Interviewer: What chemical problem does this site pose?

Designer: The target, a Tox-REase-3 domain-containing protein from Flavobacteriales, presents a surface rich in lysine and arginine, interspersed with aromatic and leucine side chains. A binder has to accommodate both positive charge and nonpolar patches. All structures and effects here come from computation, and none from experiment.

Interviewer: The target sequence is: MGGGLESVVKNVDEGVGKVGKKVKSAIQNKLDNLEEFMKTPDFKNYMNKSWKKYKGKLSREKWEKRYKTLYKNREKGKISESKFKDLMGADATQLEIQVGNSKRYVDNVLNGTAREIKSGKVTWSAYKNQVMKDIEIVSQKLGGIDKIEWHCFGEVDFNFLHNLKKELKKYNLTNSDFTVIKY

The starting 63-residue minibinder is: MSEEDEPEVYEEDGELYVVYKGKTYKLEDEQPVFSSDEKLSSSDESKLINRVIEYLEGLEEEE

Here is the predicted structure of the unmutated complex.
């Protein structure tokens, strides 16, 4: 079992691991600060002003829940992608690749490796279609991509890893083609 | 033919949806922000998140 699920959570080497830990710490610190900011009167006032401008039909309670979730998710995504690019580098970001008759936008590309950056929880039900597109990309070297890496800074469901391993095996792929890195 | 690719937000039965490039995405409460038969890149997901936030903030109607 040299590279299956066991390689999903890698201790990054000293240099890369140090940078990876910095990215994880920056994300967590910003999330903690964000949670505290979202409890402040300033944020509450901003929400109240936004609510008065809102023209839809959601209740205030549902509107506020949706708004807080989206705001948090946006900040998490911005932080993770920005810190990853700044600390890990990129030849390109948000690269569009045609996959069959649909498209895949890859977060980060360096030296033929497509790197997906996930700041939230990763589940199979949420991401199976994206995984299958990435398998096709690496199998056919679409867009000049010969390796897929998923850099996961949040929780990764065990069922995701189980199904990923199953699909890689089905397509005769290994960790050298598609790797999940848990921080 | 310029900005036909801009996300469009609508509500239905207390849920939020975004139409983008001919596909409809539902905003989920407990999972990644949007779901559909085809998942978005993080960049596209960010674009849809921003559009929904603008919709909820009423900013595009303030002008």
């Amino acid at each position: 079992m040299g590279g299956g699920l066991e390689s999903v959570v890698k201790n990054v080497d000293e240099g890369v691991g140090k940078v990876g830990k910095k990215v994880k710490s920056a994300i967590q610190n910003k999330l903690d600060n964000l949670e505290e900011f979202m409890k402040t009167p300033d944020f509450k006032n901003y929400m109240n002003k936004s609510w008065k401008k809102y023209k839809g039909k959601l209740s205030r309670e549902k509107w506020e829940k949706r708004y807080k979730t989206l705001y948090k998710n946006r900040e998490k995504g911005k932080i993770s992608e920005s810190k990853f690019k700044d600390l890990m580098g990129a030849d390109a970001t948000q690269l569009e690749i045609q996959v069959g008759n649909s498209k895949r936008y890859v977060d980060n590309v360096l030296n033929g490796t497509a790197r997906e950056i996930k700041s939230g929880k990763v589940t199979w039900s949420a991401y199976k279609n994206q995984v299958m597109k990435d398998i096709e990309i690496v199998s056919q070297k679409l867009g000049g991509i010969d390796k897929i890496e998923w850099h996961c800074f949040g929780e990764v469901d065990f069922n995701f890893l189980h199904n990923l391993k199953k699909e890689l095996k089905k397509y005769n792929l290994t960790n050298s083609d598609f790797t999940v890195i848990k921080y | 033919m310029s900005e036909e690719d801009e996300p469009e937000v609508y509500e239905e039965d207390g849920e939020l949806y975004v139409v983008y490039k001919g596909k409809t995405y539902k905003l989920e409460d407990e999972q990644p922000v949007f779901s559909s038969d085809e998942k978005l890149s993080s960049s596209d997901e960010s674009k849809l998140i921003n559009r929904v936030i603008e919709y909820l903030e009423g900013l595009e109607e303030e002008e």

How do they meet?

Designer: The binder's helix lays I49, V52 and I53 against target L70, and L56 against target Y54, W63, R66 and Y67. Binder E15 and D29 form salt bridges with target R66.

Interviewer: The first step changes the binder by Q31E, S36G, K39E and S46R. What happens?

Designer: Predicted affinity rises, and this becomes the current lead. In the binder's loop, E31 replaces a marginal contact with a salt bridge to target K76 and hydrogen bonds to N73 and the K121 backbone. E39 trades packing on target A126 for salt bridges with R104 and K133. On the binder's helix, R46 newly pairs with target E81, while loop position 36 stays uninvolved. Charge matching plausibly helps, though no change is isolated.

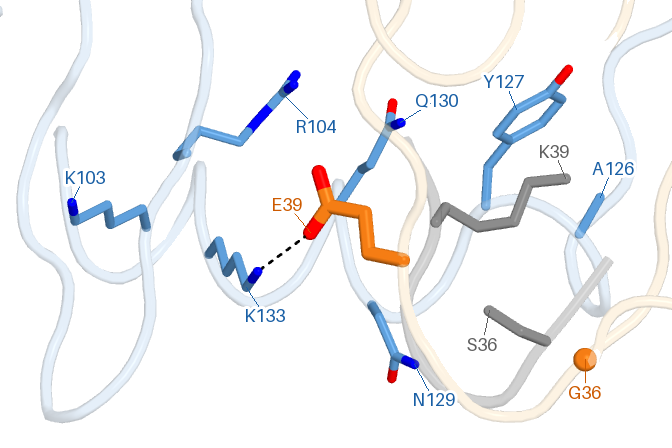
K39E and S36G near target R104, Q130 and K133, with old side chains gray, new ones orange and target residues blue. Only one of the repeated predictions is pictured each time, with dashes for its possible hydrogen bonds; the discussion ignores those that don't recur across predictions.

Interviewer: What about E31F with E39R?

Designer: The design ranks about the same, so the lead stays. F31 swaps the glutamate's polar contacts for packing on target K121 and Y127. R39 loses the salt bridges and only grazes target N129. The ring may compensate, or those charge pairs may matter less than they appear to.

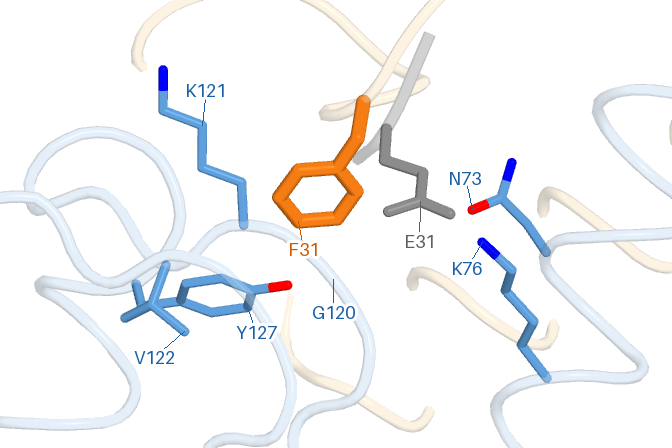
E31F near target N73, K76, K121 and Y127.

Interviewer: And E39D alone?

Designer: Predicted affinity holds steady, and E39 is kept. The shorter acid still rests against target Q130 but no longer reaches R104 or K133, which suggests that these salt bridges are dispensable.

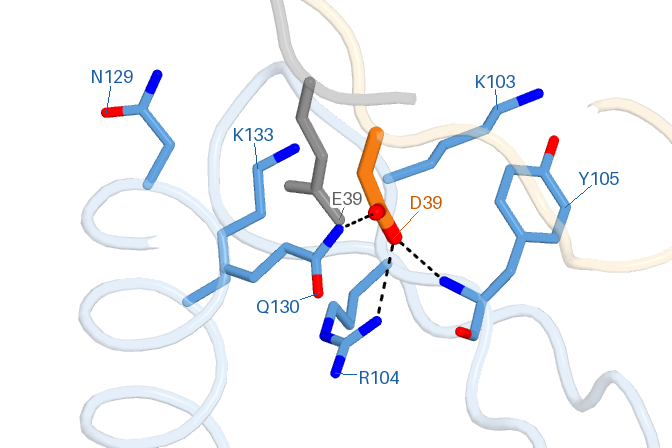
E39D near target R104, Q130 and K133.

Interviewer: How do V33S and L59E fare?

Designer: They are predicted to improve binding, and both enter the current lead. Loop residue S33 hydrogen-bonds to target N73, a polar amide that valine only leaned on. E59, just beyond the helix, brushes target K53 as leucine did, but binder E60 now forms a salt bridge with that lysine. Either change could be responsible.

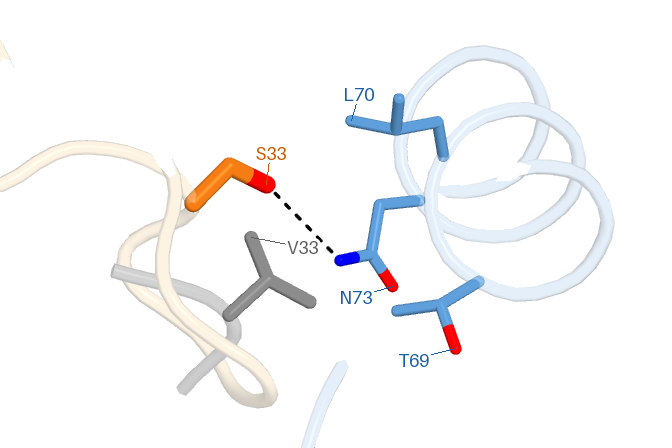
V33S near target T69, L70 and N73.

Interviewer: Next come G14S, E15T, E31R and R46K.

Designer: That combination ranks worse and is dropped. S14 shifts a backbone hydrogen bond from target K62 to R66, and T15, on a strand, loses the salt bridges to both. R31 gives up its hold on target N73 and G120, while K46 loses contact with target R74, K78 and E81. Removing acids opposite a basic surface may contribute, but the losses cannot be separated.

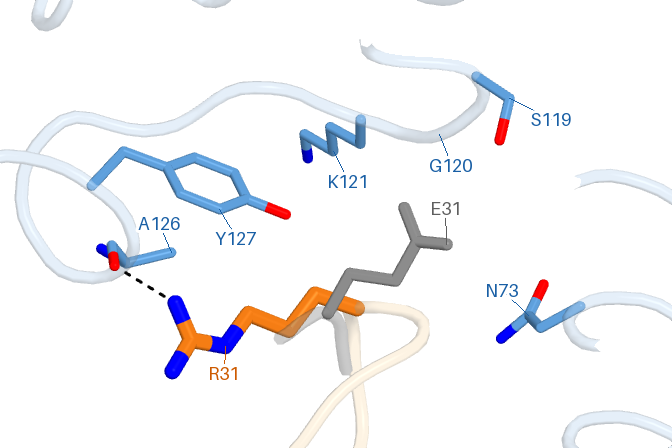
E31R near target N73, G120 and Y127.

Interviewer: What does E59D do?

Designer: It leaves the ranking about level and is not adopted. Glutamate hardly reaches target K53, and aspartate has no stable partner, so there seems little to lose.

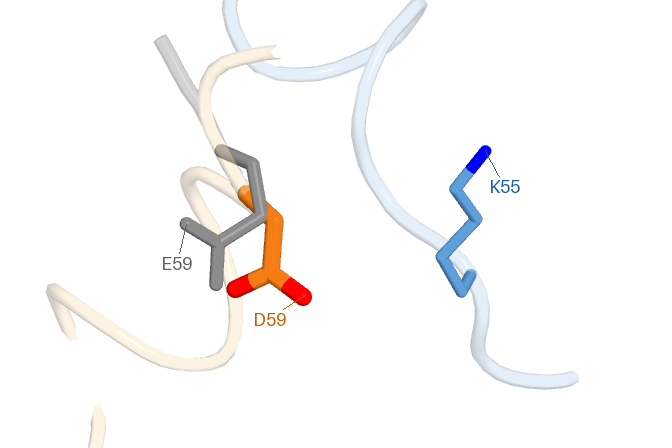
E59D near target K55.

Interviewer: And E57S, in the helix?

Designer: The design is comparable by the score, so E57 stays. Glutamate hydrogen-bonds to target Y46 and Y67 and also lies against S50, whereas serine only skims them. The contacts do not explain why that loss costs so little.

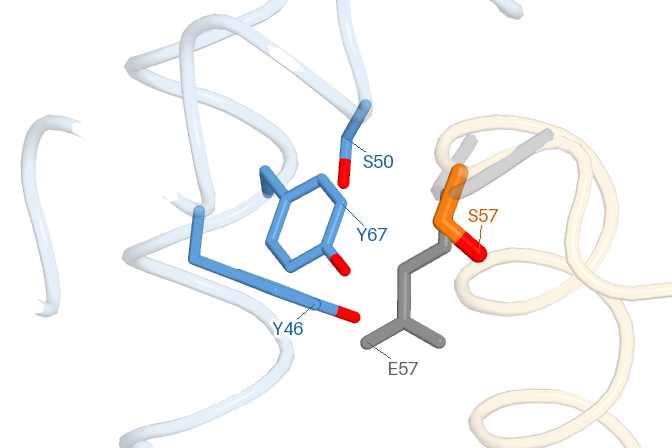
E57S near target Y46, S50 and Y67.

Interviewer: What follows from R46K with I53A?

Designer: Predicted affinity falls sharply, and the pair is discarded. Isoleucine packs against target Y67, L70 and R74, which alanine scarcely reaches. K46 keeps the salt bridge to target E81 but loses arginine's packing on R74 and K78. Binder N50 also loses its hydrogen bond to target R74. A gap in the nonpolar contact is a likely cause, though the lysine may share the blame.

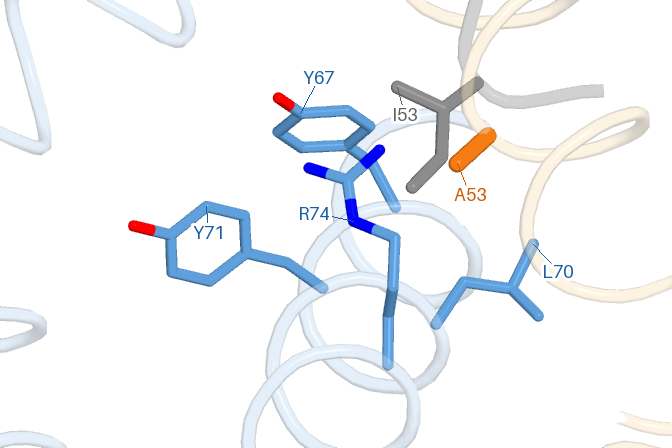
I53A near target Y67, L70, Y71 and R74.

Interviewer: How about S33I and E57R?

Designer: There is no clear shift in rank, and the lead is unchanged. I33 forfeits the hydrogen bond to target N73. R57 still hydrogen-bonds to target Y46 and Y67 despite the reversed charge, which is reasonable because tyrosine hydroxyls can both donate and accept.

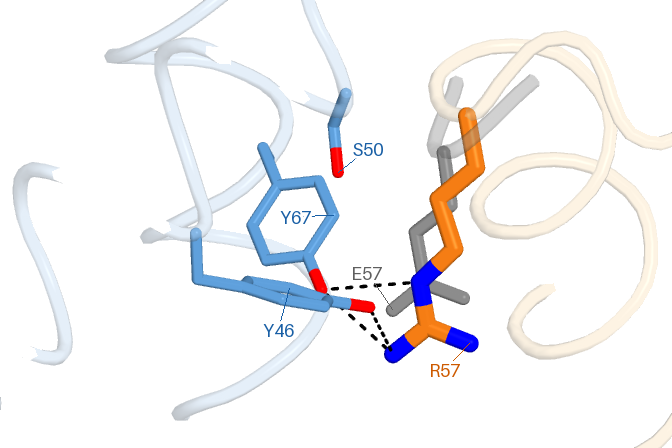
E57R near target Y46, S50 and Y67.

Interviewer: What if I49G removes a helix side chain?

Designer: It ranks about the same and is not carried forward. Glycine gives up isoleucine's packing on target L70 and R74, but binder F34 now meets target L70 and binder I53 reaches target Y71. These neighbors may make up the difference.

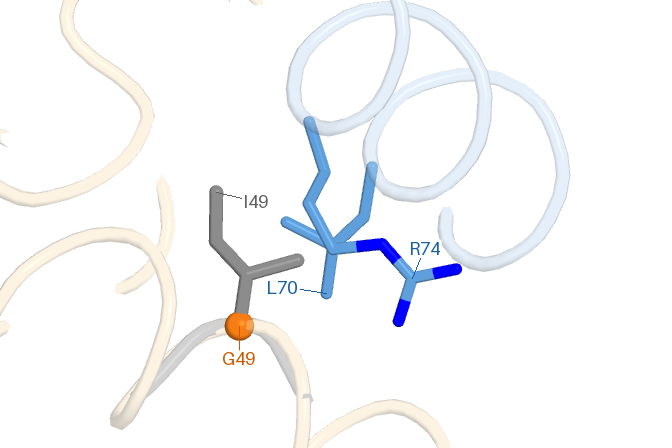
I49G near target L70 and R74.

Interviewer: Now take D29P, P32G, I49G and E57D together.

Designer: They are predicted to impair binding, so the lead stands. P29 touches target R66 but cannot form aspartate's salt bridge, and G32 loses proline's packing on target Y127. G49 again makes little contact, while D57 hydrogen-bonds to target S50 and Y67 but loses Y46. Since I49G alone is neutral, the other changes or their combination probably account for the decline, perhaps by reshaping the loop.

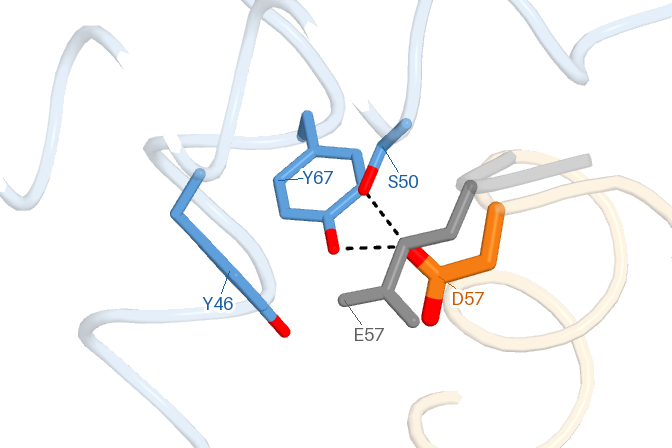
E57D near target Y46, S50 and Y67.

Interviewer: What about E39D, L40F, S43D and I53V?

Designer: This set is inferior by the score and is left behind. D39 exchanges its salt bridges for a hydrogen bond to target S102, and F40, like leucine, hardly meets target Y105. D43 keeps its contact with target Q94 but brings negative charge close to target E81. V53 retains target L70 and R74 yet loses Y67. As E39D alone is neutral, repulsion and reduced packing are the likelier causes.

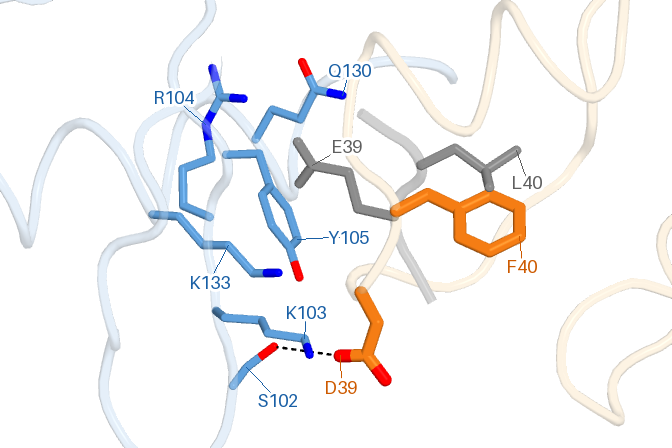
E39D and L40F near target S102, R104 and Y105.

Interviewer: And E59K with E60Q, in the tail?

Designer: Predicted affinity is essentially unchanged, and neither is kept. K59 just brushes target Y46, and Q60 loses the salt bridge to target K53. That peripheral pair seems to contribute little.

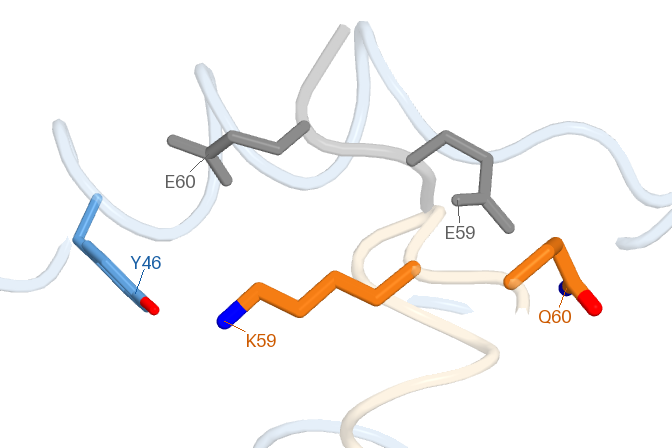
E60Q and E59K near target Y46, with the old binder laid onto the new pose.

Interviewer: Suppose E11Q, E28Q, E57N and E59Q turn acids into amides.

Designer: The result ranks level with the lead, which remains. On the first strand, Q11 trades hydrogen bonds to target Y54 and the K57 backbone for bonds to the K53 and K55 backbone. N57 keeps the bond to target Y67, while Q28 and Q59 lose only glancing contacts. Amides can still hydrogen-bond, which may be all these positions need.

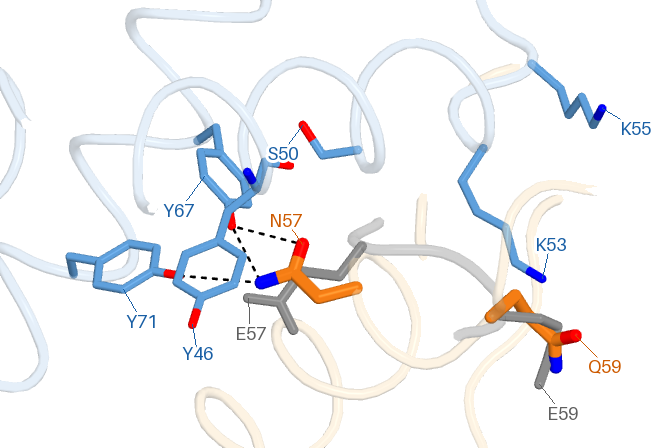
E57N and E59Q near target Y46, K53, K55 and Y67.

Interviewer: What does I49A give?

Designer: It ranks better and becomes the current lead. Alanine still packs on target L70 and R74, and binder F34 also settles against L70, although binder E15 loses its salt bridge to target K62. A methyl group may leave room for F34 while preserving contact that glycine cannot. Alanine also favors a helix more than glycine does.

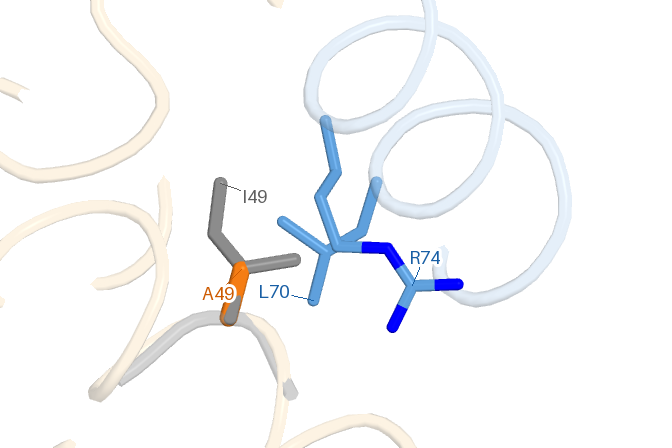
I49A near target L70 and R74.

Interviewer: And Y55S?

Designer: Predicted affinity barely moves, so the tyrosine stays. In the current lead, this helix residue only grazes target Y54 and G56, and serine likewise grazes Y54. The ring appears to add little.

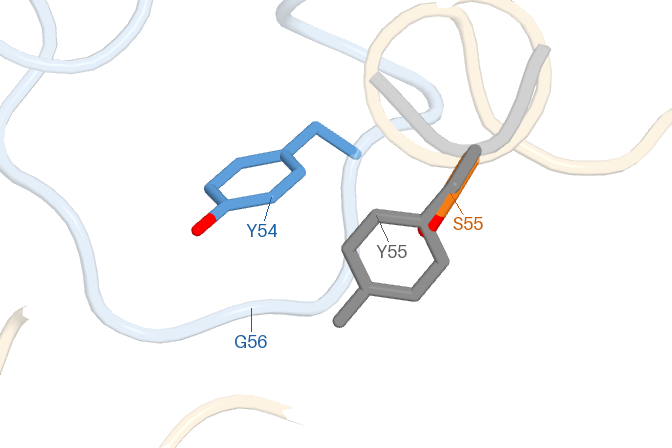
Y55S near target Y54 and G56.

Interviewer: What happens with P32Q and L56Y?

Designer: The design ranks far worse and is set aside. Q32 leaves target Y127 and hydrogen-bonds to N73 and S119. Y56 loses target Y54 but adds packing on L58 and L70 and a hydrogen bond to R66. Meanwhile, binder E11 loses target G56 and K57, and binder E15 loses target R66. The larger ring may push the binder's strands away, or the loop may need its proline; the two effects cannot be separated here.

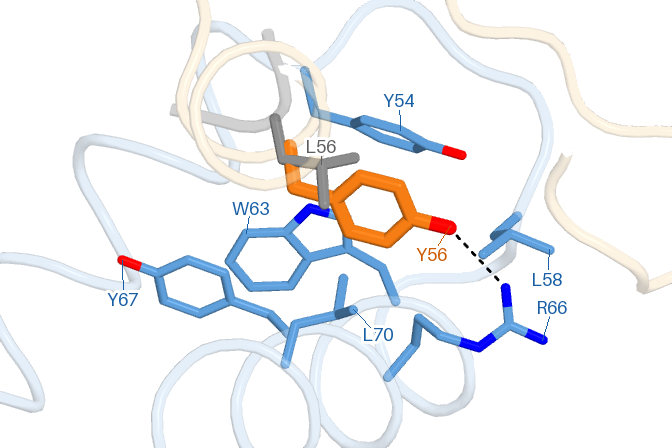
L56Y near target Y54, W63, R66 and Y67.

Interviewer: Which design is best overall?

Designer: The one carrying Q31E, V33S, S36G, K39E, S46R, I49A and L59E. It ranks far better than the start, and its interface is predicted with confidence.

Its sequence is: MSEEDEPEVYEEDGELYVVYKGKTYKLEDEEPSFSGDEELSSSDERKLANRVIEYLEGEEEEE

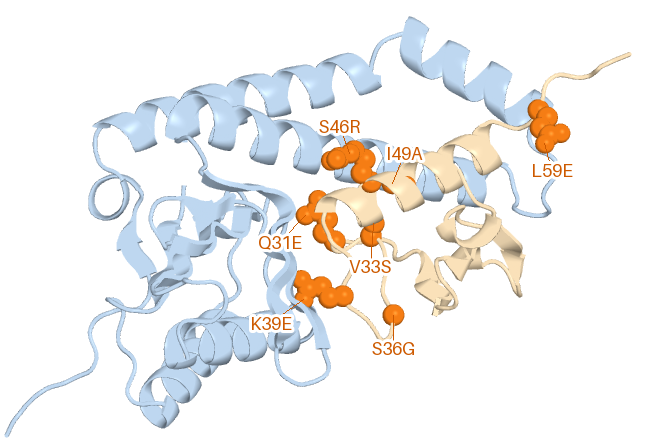
The whole final complex, with the target pale blue, the binder pale orange and side chains that differ from the start as orange spheres.

Interviewer: So what does this target want from a binder?

Designer: The predictions favor a well-fitted nonpolar contact around target W63, Y67 and L70, made by binder L27, F34, V52, I53 and L56, with a small alanine at 49. Around it, they favor binder acids at 15 and 29 facing target R66, arginine at 46 lying along target R74 and K78, and proline at 32 against target Y127. Binder E31, S33 and E39 supply polar contacts, though each can be replaced in some design without clear cost. Binder positions 55, 57, 59 and 60 are also tolerant.

The predictions argue against shrinking binder I53, enlarging L56, replacing P32 or R46, and placing an acid near target E81. Each of those warnings comes from combined changes, so the individual causes remain inferences.